The binder covers a surface of a Bacillaceae phosphoesterase that has two parts: loops offering exposed backbone, hydrophobic side chains and several acids, and a mostly polar helical patch.

Target sequence: MKILVLSDTHGWKEELVSFLNPLRSQVDLILHAGDSELAEDTNALMDVKTVAGNCDVFASFPSEEILDLGKHRIQLTHGHYEGVKSSLSELVRKAQDNGASIAIYGHTHIPKVQRVDNVITINPGSLRLPKGPFEGSYCMIELSEDKISIDYFTMNGSPIEELQARF

The starting design is a helical minibinder of 88 residues: QSSAEVLALAQRLAEQSPNPNIRRYYASQLVAHAGRGDEDAEQEVQRRLGSDEPVRLYWRHYQRHPGELQENAREAEEEFLRRRRARQ

The predicted pose of the binder on its target:
């Protein structure tokens, strides 16, 4: 199973449509970790599971999604409630309480993969407003029975090899 | 619009709407105001800690990381105001 993950697109609409369209046929699921700043019914987020970030006030996106994907359970949140700019501890505790082994978050605009205890935490970064040393980014998660692969790419599809992770 | 008027608007919208994200937005602004010394906001936060989960979560975040909460609340308020102006 291939999962495209993006976050923090901060109002990109036509840009997001253009970005996603060629990728939709290559993946089984698309997740957005919040701060899209788009309406819930926008075409840009068609068939995208989206959570609300701190900037998503008027749309009715949920604050969290729990996804059961075979042997894996994924928690999707934006991370602003959990204080992820300062620590992953609340994000991880919440994932453990939900029985999730994977916690996807955003908010920091910094792509990062880190295992904390029994939880793999994944931030795709921001396509529009990257922070830290990397360009605008997204990630692909490949799930199999016994393996989890995370690969990162720039907006034009070039791999960011130093961010790749296998579990 | 003054910061107090924006908070009062957010409260009215949160009371009138089934959208939990408007209520979460109001909770974030209420806590940010309390953190800046608004005594009425601080009293309202304390009143809600037992029954209002968003307020409880934002208050805990504020106590641990007050600067981060203020920054996040400010970003959300700027977007809130931009969206309202675009609708007029």
């Amino acid at each position: 199973m291939k999962i495209l993950v993006l976050s923090d697109t901060h109002g990109w609409k036509e840009e997001l449509v253009s970005f996603l369209n060629p990728l939709r046929s290559q993946v089984d699921l698309i997740l957005h970790a919040g701060d899209s700043e788009l309406a819930e019914d926008t075409n840009a987020l068609m068939d995208v599971k989206t959570v609300a970030g701190n900037c998503d006030v008027f749309a009715s996106f949920p604050s969290e999604e729990i996804l059961d994907l075979g042997k894996h359970r994924i928690q999707l949140t934006h991370g602003h409630y959990e204080g992820v700019k300062s620590s992953l501890s609340e994000l991880v505790r919440k994932a453990q309480d939900n029985g999730a082994s994977i916690a996807i978050y955003g908010h920091t605009h910094i792509p990062k993969v880190q295992r904390v205890d029994n939880v793999i935490t994944i931030n795709p970064g921001s396509l529009r407003l990257p922070k830290g040393p990397f360009e605008g980014s997204y990630c692909m998660i490949e799930l199999s029975e016994d393996k989890i692969s995370i690969d990162y790419f720039t907006m034009n599809g070039s791999p960011i090899e130093e961010l790749q992770a296998r579990f | 619009q003054s910061s107090a008027e924006v908070l009062a608007l957010a409260q009215r919208l949160a009371e009138q709407s089934p959208n939990p994200n408007i209520r979460r937005y109001y909770a974030s602004q209420l806590v940010a105001h309390a953190g800046r010394g608004d005594e009425d906001a601080e009293q309202e936060v304390q009143r809600r800690l037992g029954s209002d989960e968003p307020v409880r979560l934002y208050w805990r975040h504020y106590q641990r990381h007050p600067g981060e909460l203020q920054e996040n609340a400010r970003e959300a308020e700027e977007e809130f105001l931009r969206r309202r102006r675009a609708r007029q």

All structures and outcomes here are computed predictions about the interface, and none is measured. Each design applies its edits to the baseline, meaning the best binder so far.

The first edit, Asn19Trp, replaces a loop residue that hydrogen-bonds to the target backbone at Val57, Phe58 and Ala59. With this edit, predicted binding weakens sharply. The model cannot place the binder reliably, probably because a bulky indole cannot reproduce the small amide's bonds. Asn19 stays.

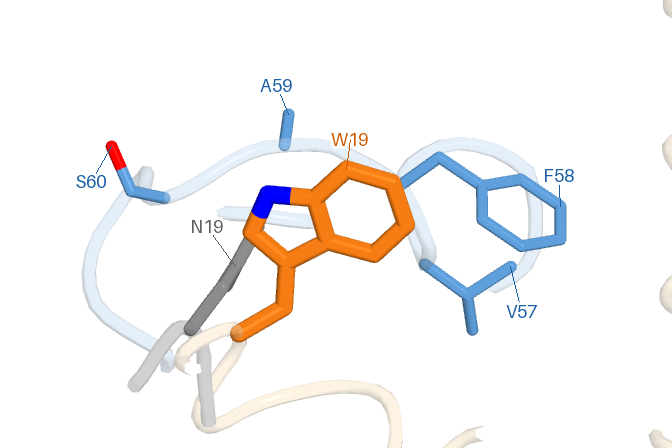
Asn19Trp beside target Val57, Phe58, Ala59 and Ser60, with the old side chain gray, the new one orange and target residues blue. Here and below, any dashes link polar atoms that lie close in one sampled model; the description keeps to bonds found in a majority of the models.

Tyr25Phe and Arg83Gln change residues that rest on target Val57 and Phe58, respectively. Predicted affinity improves, and both edits enter the baseline. Both contacts persist. Shedding a hydroxyl and a charge may suit this hydrophobic patch, though neither edit can be credited alone.

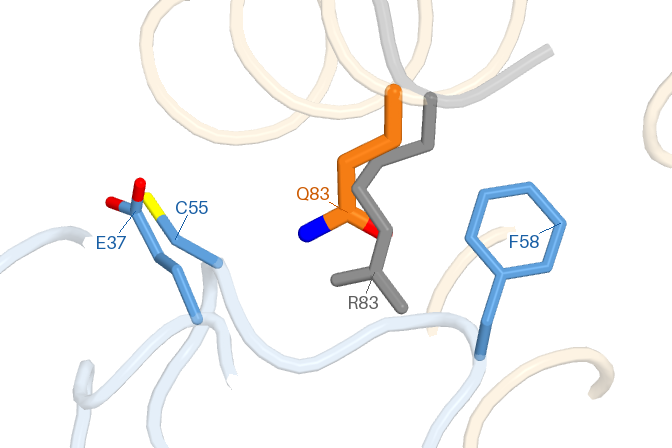
Arg83Gln with target Glu37, Cys55 and Phe58.

Asn21Arg alters a helix 2 residue that touches target Val57 and hydrogen-bonds to the backbone of Ala59 and Phe61. It is expected to yield a far looser binder. No dependable bound arrangement emerges, suggesting that long, charged arginine cannot stand in for the compact amide.

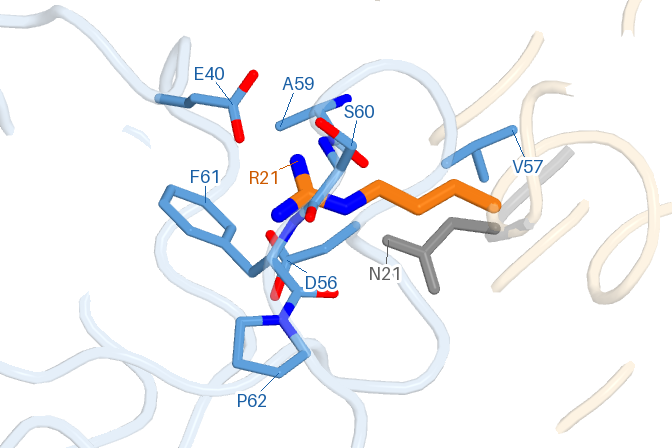
Asn21Arg laid onto the earlier design's pose, near target Val57, Ala59 and Phe61.

Glu79Ala, in helix 5, shortens a side chain lying against target Glu37 and Cys55. Once it is applied, modelled binding strengthens greatly, and this design becomes the baseline. Ala79 keeps the Cys55 contact, while binder Phe80 reaches target Val57 and binder Gln83 bonds to the Cys55 backbone. Alanine likely both relieves repulsion between two acids and lets the helix settle closer.

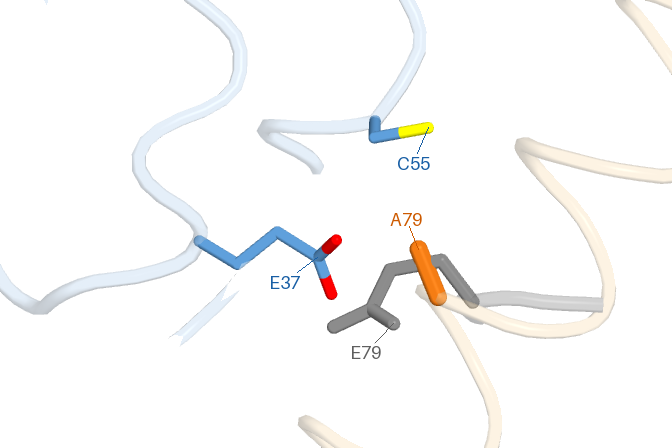
Glu79Ala with target Glu37 and Cys55.

Phe25Ile and Arg87Trp replace residues touching target Val57 and Phe58, respectively. Predicted affinity is severely compromised. Both contacts remain and binder Gln83 gains Val57, but binder Asn19 loses target Ser60 and binder Ile22 loses Val57. Either isoleucine's branching or tryptophan's bulk could be shifting the fit.

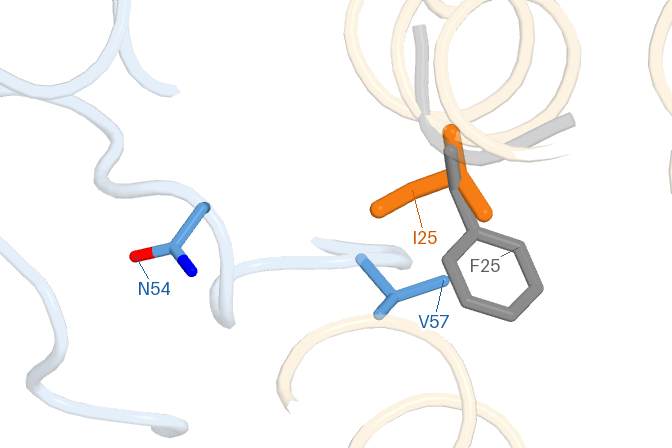
Phe25Ile with target Asn54 and Val57.

Phe25Pro changes the same Val57 contact, alongside Tyr58Phe in helix 4, where tyrosine hydrogen-bonds to target His80 and leans on Tyr81. The pair yields a looser binder in the model. Pro25 still meets Val57, Phe58 of the binder keeps only Tyr81, and binder Asn19 and Asn21 each lose a bond to the target backbone. Proline may distort helix 2, and the missing hydroxyl may also contribute.

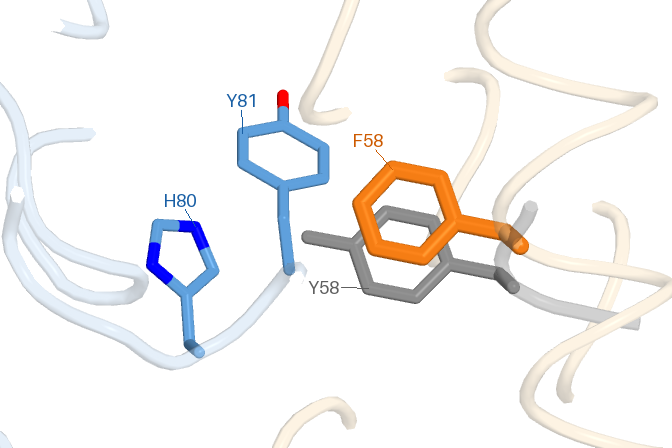
Tyr58Phe with target His80 and Tyr81.

Arg24Val edits a helix 2 residue resting against target Tyr81. Binding is expected to persist essentially unchanged, so the baseline keeps arginine. Valine also reaches Tyr81, although binder Ile22 slips off target Val57. The positive charge appears dispensable here.

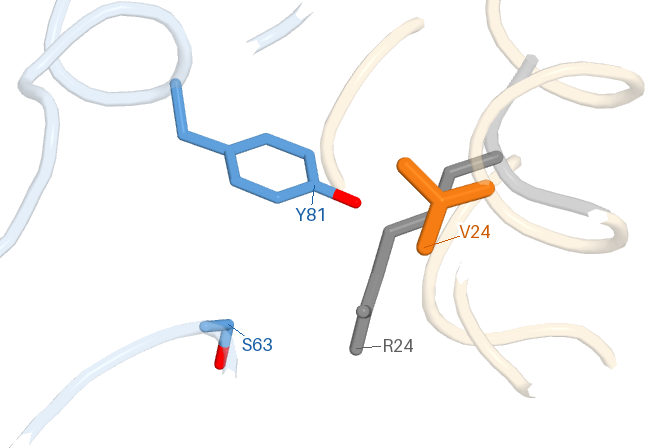
Arg24Val with target Ser63 and Tyr81.

Ala76Asn enlarges a helix 5 residue that only grazes target Asn54, Cys55 and Val57. Computed affinity declines. The new side chain presses on Asn54, and the backbone of binder Asn72 loses its hydrogen bond to that residue. The added bulk seems to displace a more useful interaction.

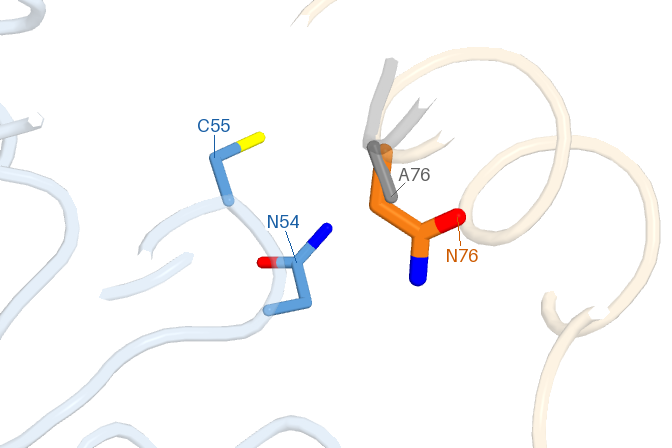
Ala76Asn with target Asn54 and Cys55.

Phe25Leu swaps the ring on target Val57 for an aliphatic side chain. It yields a binder predicted to roughly match the baseline, which retains Phe25. Leucine maintains the contact, and binder Asn21 now touches Val57 too, so an aromatic ring appears unnecessary.

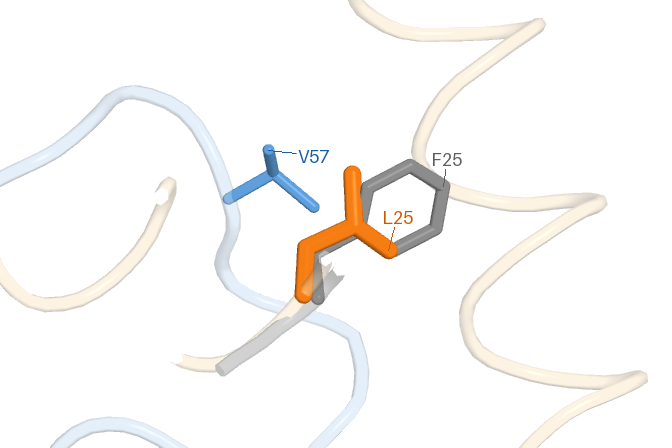
Phe25Leu with target Val57.

Asn21Tyr replaces the amide bonded to the target backbone at Ala59 and Phe61. With tyrosine in place, binding is predicted to weaken. The ring lies across target Ala59, Ser60 and Phe61 and bonds to the Ser60 backbone, while binder Asn19 loses Ser60. This broader contact apparently fails to repay the original hydrogen bonds.

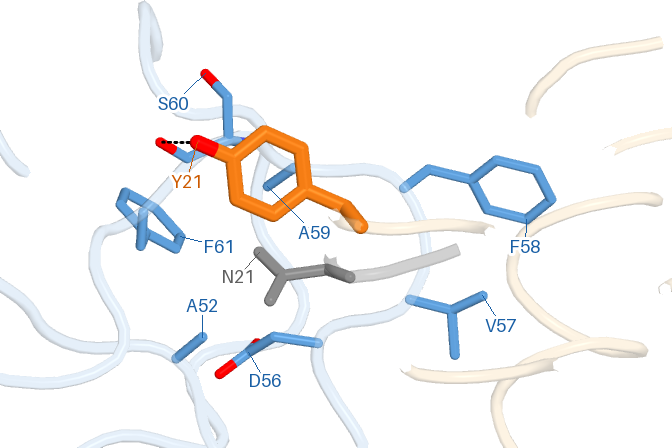
Asn21Tyr with target Ala59, Ser60 and Phe61.

Asn21Phe replaces the same amide, together with Pro54Ile at a helix 4 position that brushes target Tyr81. Predicted affinity falls steeply. Phenylalanine covers the same three residues as tyrosine without hydrogen bonding, and binder Ile54 finds no lasting partner. Lost backbone bonds are a plausible cause, but removing the proline may share the blame.

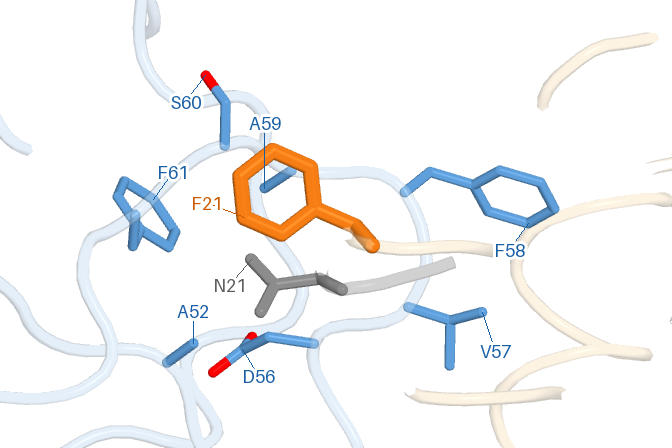
Asn21Phe with target Ala59, Ser60 and Phe61.

Ala79Tyr puts a large ring where a methyl group meets target Cys55. The modelled result is a much looser binder. Tyrosine touches target Glu37, Cys55 and Val57, but binder Phe80 and Gln83 lose the contacts they gained with alanine. Since tyrosine is uncharged, size appears to matter here in its own right.

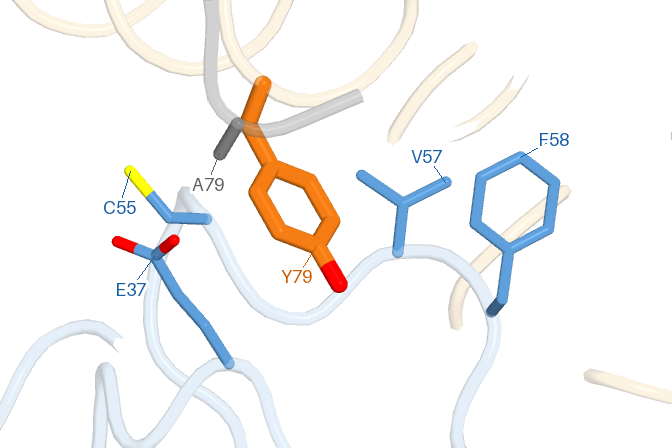
Ala79Tyr with target Glu37, Cys55, Val57 and Phe58.

Ile22Gln and Arg87Ala alter residues lying on target Val57 and Phe58, respectively. When both are applied, predicted binding holds about steady, and neither is carried forward. Glutamine still meets Val57, while alanine makes no consistent contact, suggesting that binder Arg87 is not essential.

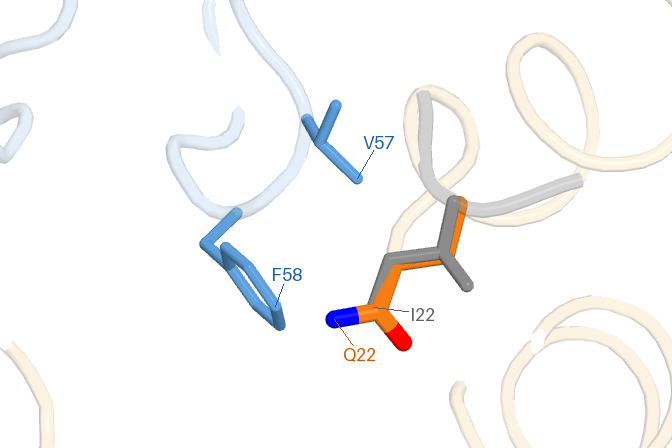
Ile22Gln with target Val57 and Phe58.

His61Asn changes a helix 4 residue that skims target His80, and Arg82Val replaces one salt-bridged to target Glu37. Expected affinity is essentially unaltered, and the baseline stands. Asparagine bonds to the backbone of target Tyr81, while valine has no stable contact. The gain and loss may cancel, or both may be minor.

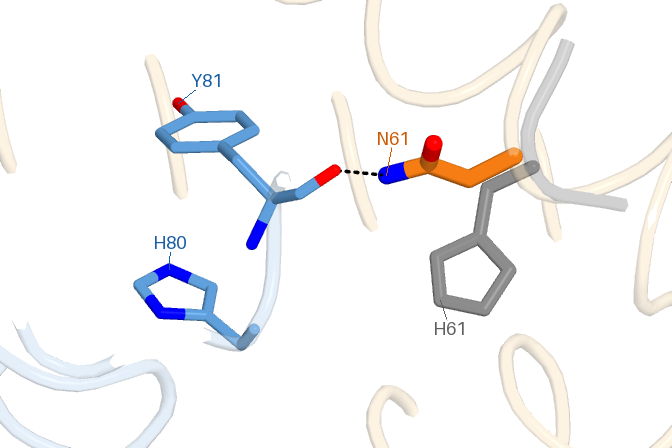
His61Asn with target His80 and Tyr81.

Asn21His replaces the partner of target Ala59 and Phe61, while Glu75Asp shortens an acid paired with target Lys85. Together they are predicted to yield a looser binder. Histidine keeps the Phe61 backbone bond but not the one to Ala59, and aspartate gives up the salt bridge, merely brushing target Cys55. Either loss could outweigh the new bonds from binder Arg24 to target Ser63 and Tyr81.

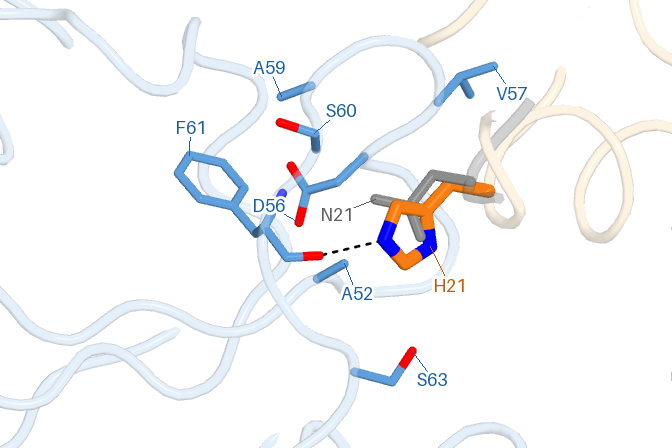
Asn21His with target Val57, Ala59, Ser60 and Phe61.

His61Leu puts a hydrophobic side chain at the position that skims target His80. With this edit, binding is expected to strengthen, and it joins the baseline. Leucine only lightly touches target His80, Tyr81 and Gly83, which hardly explains the gain. The effect may be indirect, since binder Arg60 gains a salt bridge to target Glu90, and binder Glu68 gains bonds to the target backbone at Val84 and Lys85.

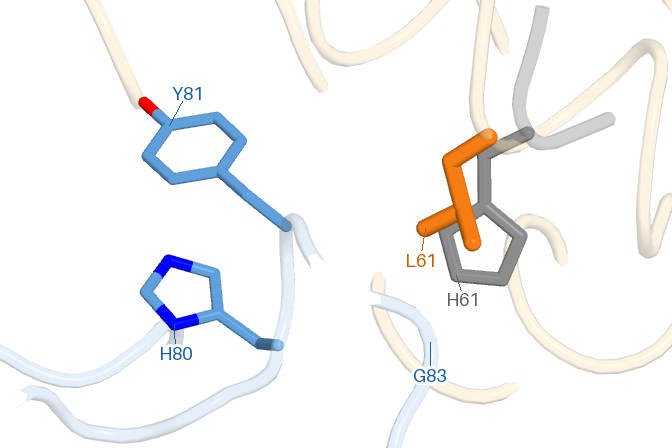
His61Leu with target His80, Tyr81 and Gly83.

The best design carries Tyr25Phe, His61Leu, Glu79Ala and Arg83Gln, and is predicted to bind far better than the start: QSSAEVLALAQRLAEQSPNPNIRRFYASQLVAHAGRGDEDAEQEVQRRLGSDEPVRLYWRLYQRHPGELQENAREAEEAFLRQRRARQ

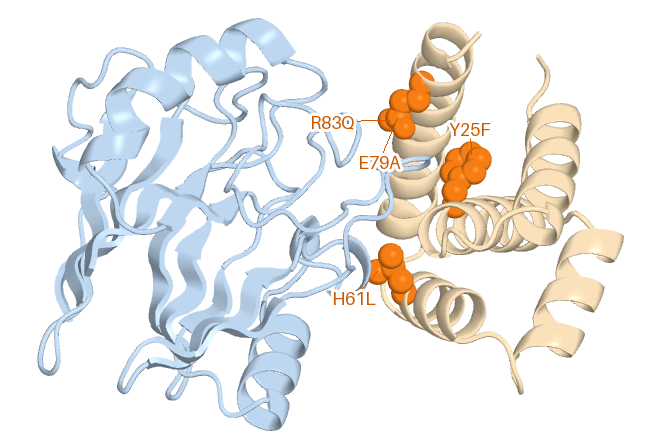
The final complex, with the target pale blue, the binder pale orange and side chains that differ from the start as orange spheres.

Against the target's loops, the predictions favor asparagines at binder positions 19 and 21 to hydrogen-bond with exposed backbone. They favor hydrophobic cover for target Val57 and Phe58, supplied in part by binder Phe80 and by phenylalanine or leucine at position 25. Alanine is preferred at binder positions 76 and 79, apparently because it leaves neighbors such as Asn72 and Gln83 room to bond.

On the helical patch, the favored binder has leucine at 61, Tyr58 against target His80 and Tyr81, glutamates at 68, 71 and 75 around target Lys85, and arginines at 60 and 64 facing target Glu90. Binder positions 22 and 24 look more tolerant. The predictions argue against bulky replacements for the two asparagines, an acid beside target Glu37, larger residues at binder positions 76 and 79, and probably proline within helix 2. On this surface, added contact tends not to pay when it displaces hydrogen bonds involving the backbone.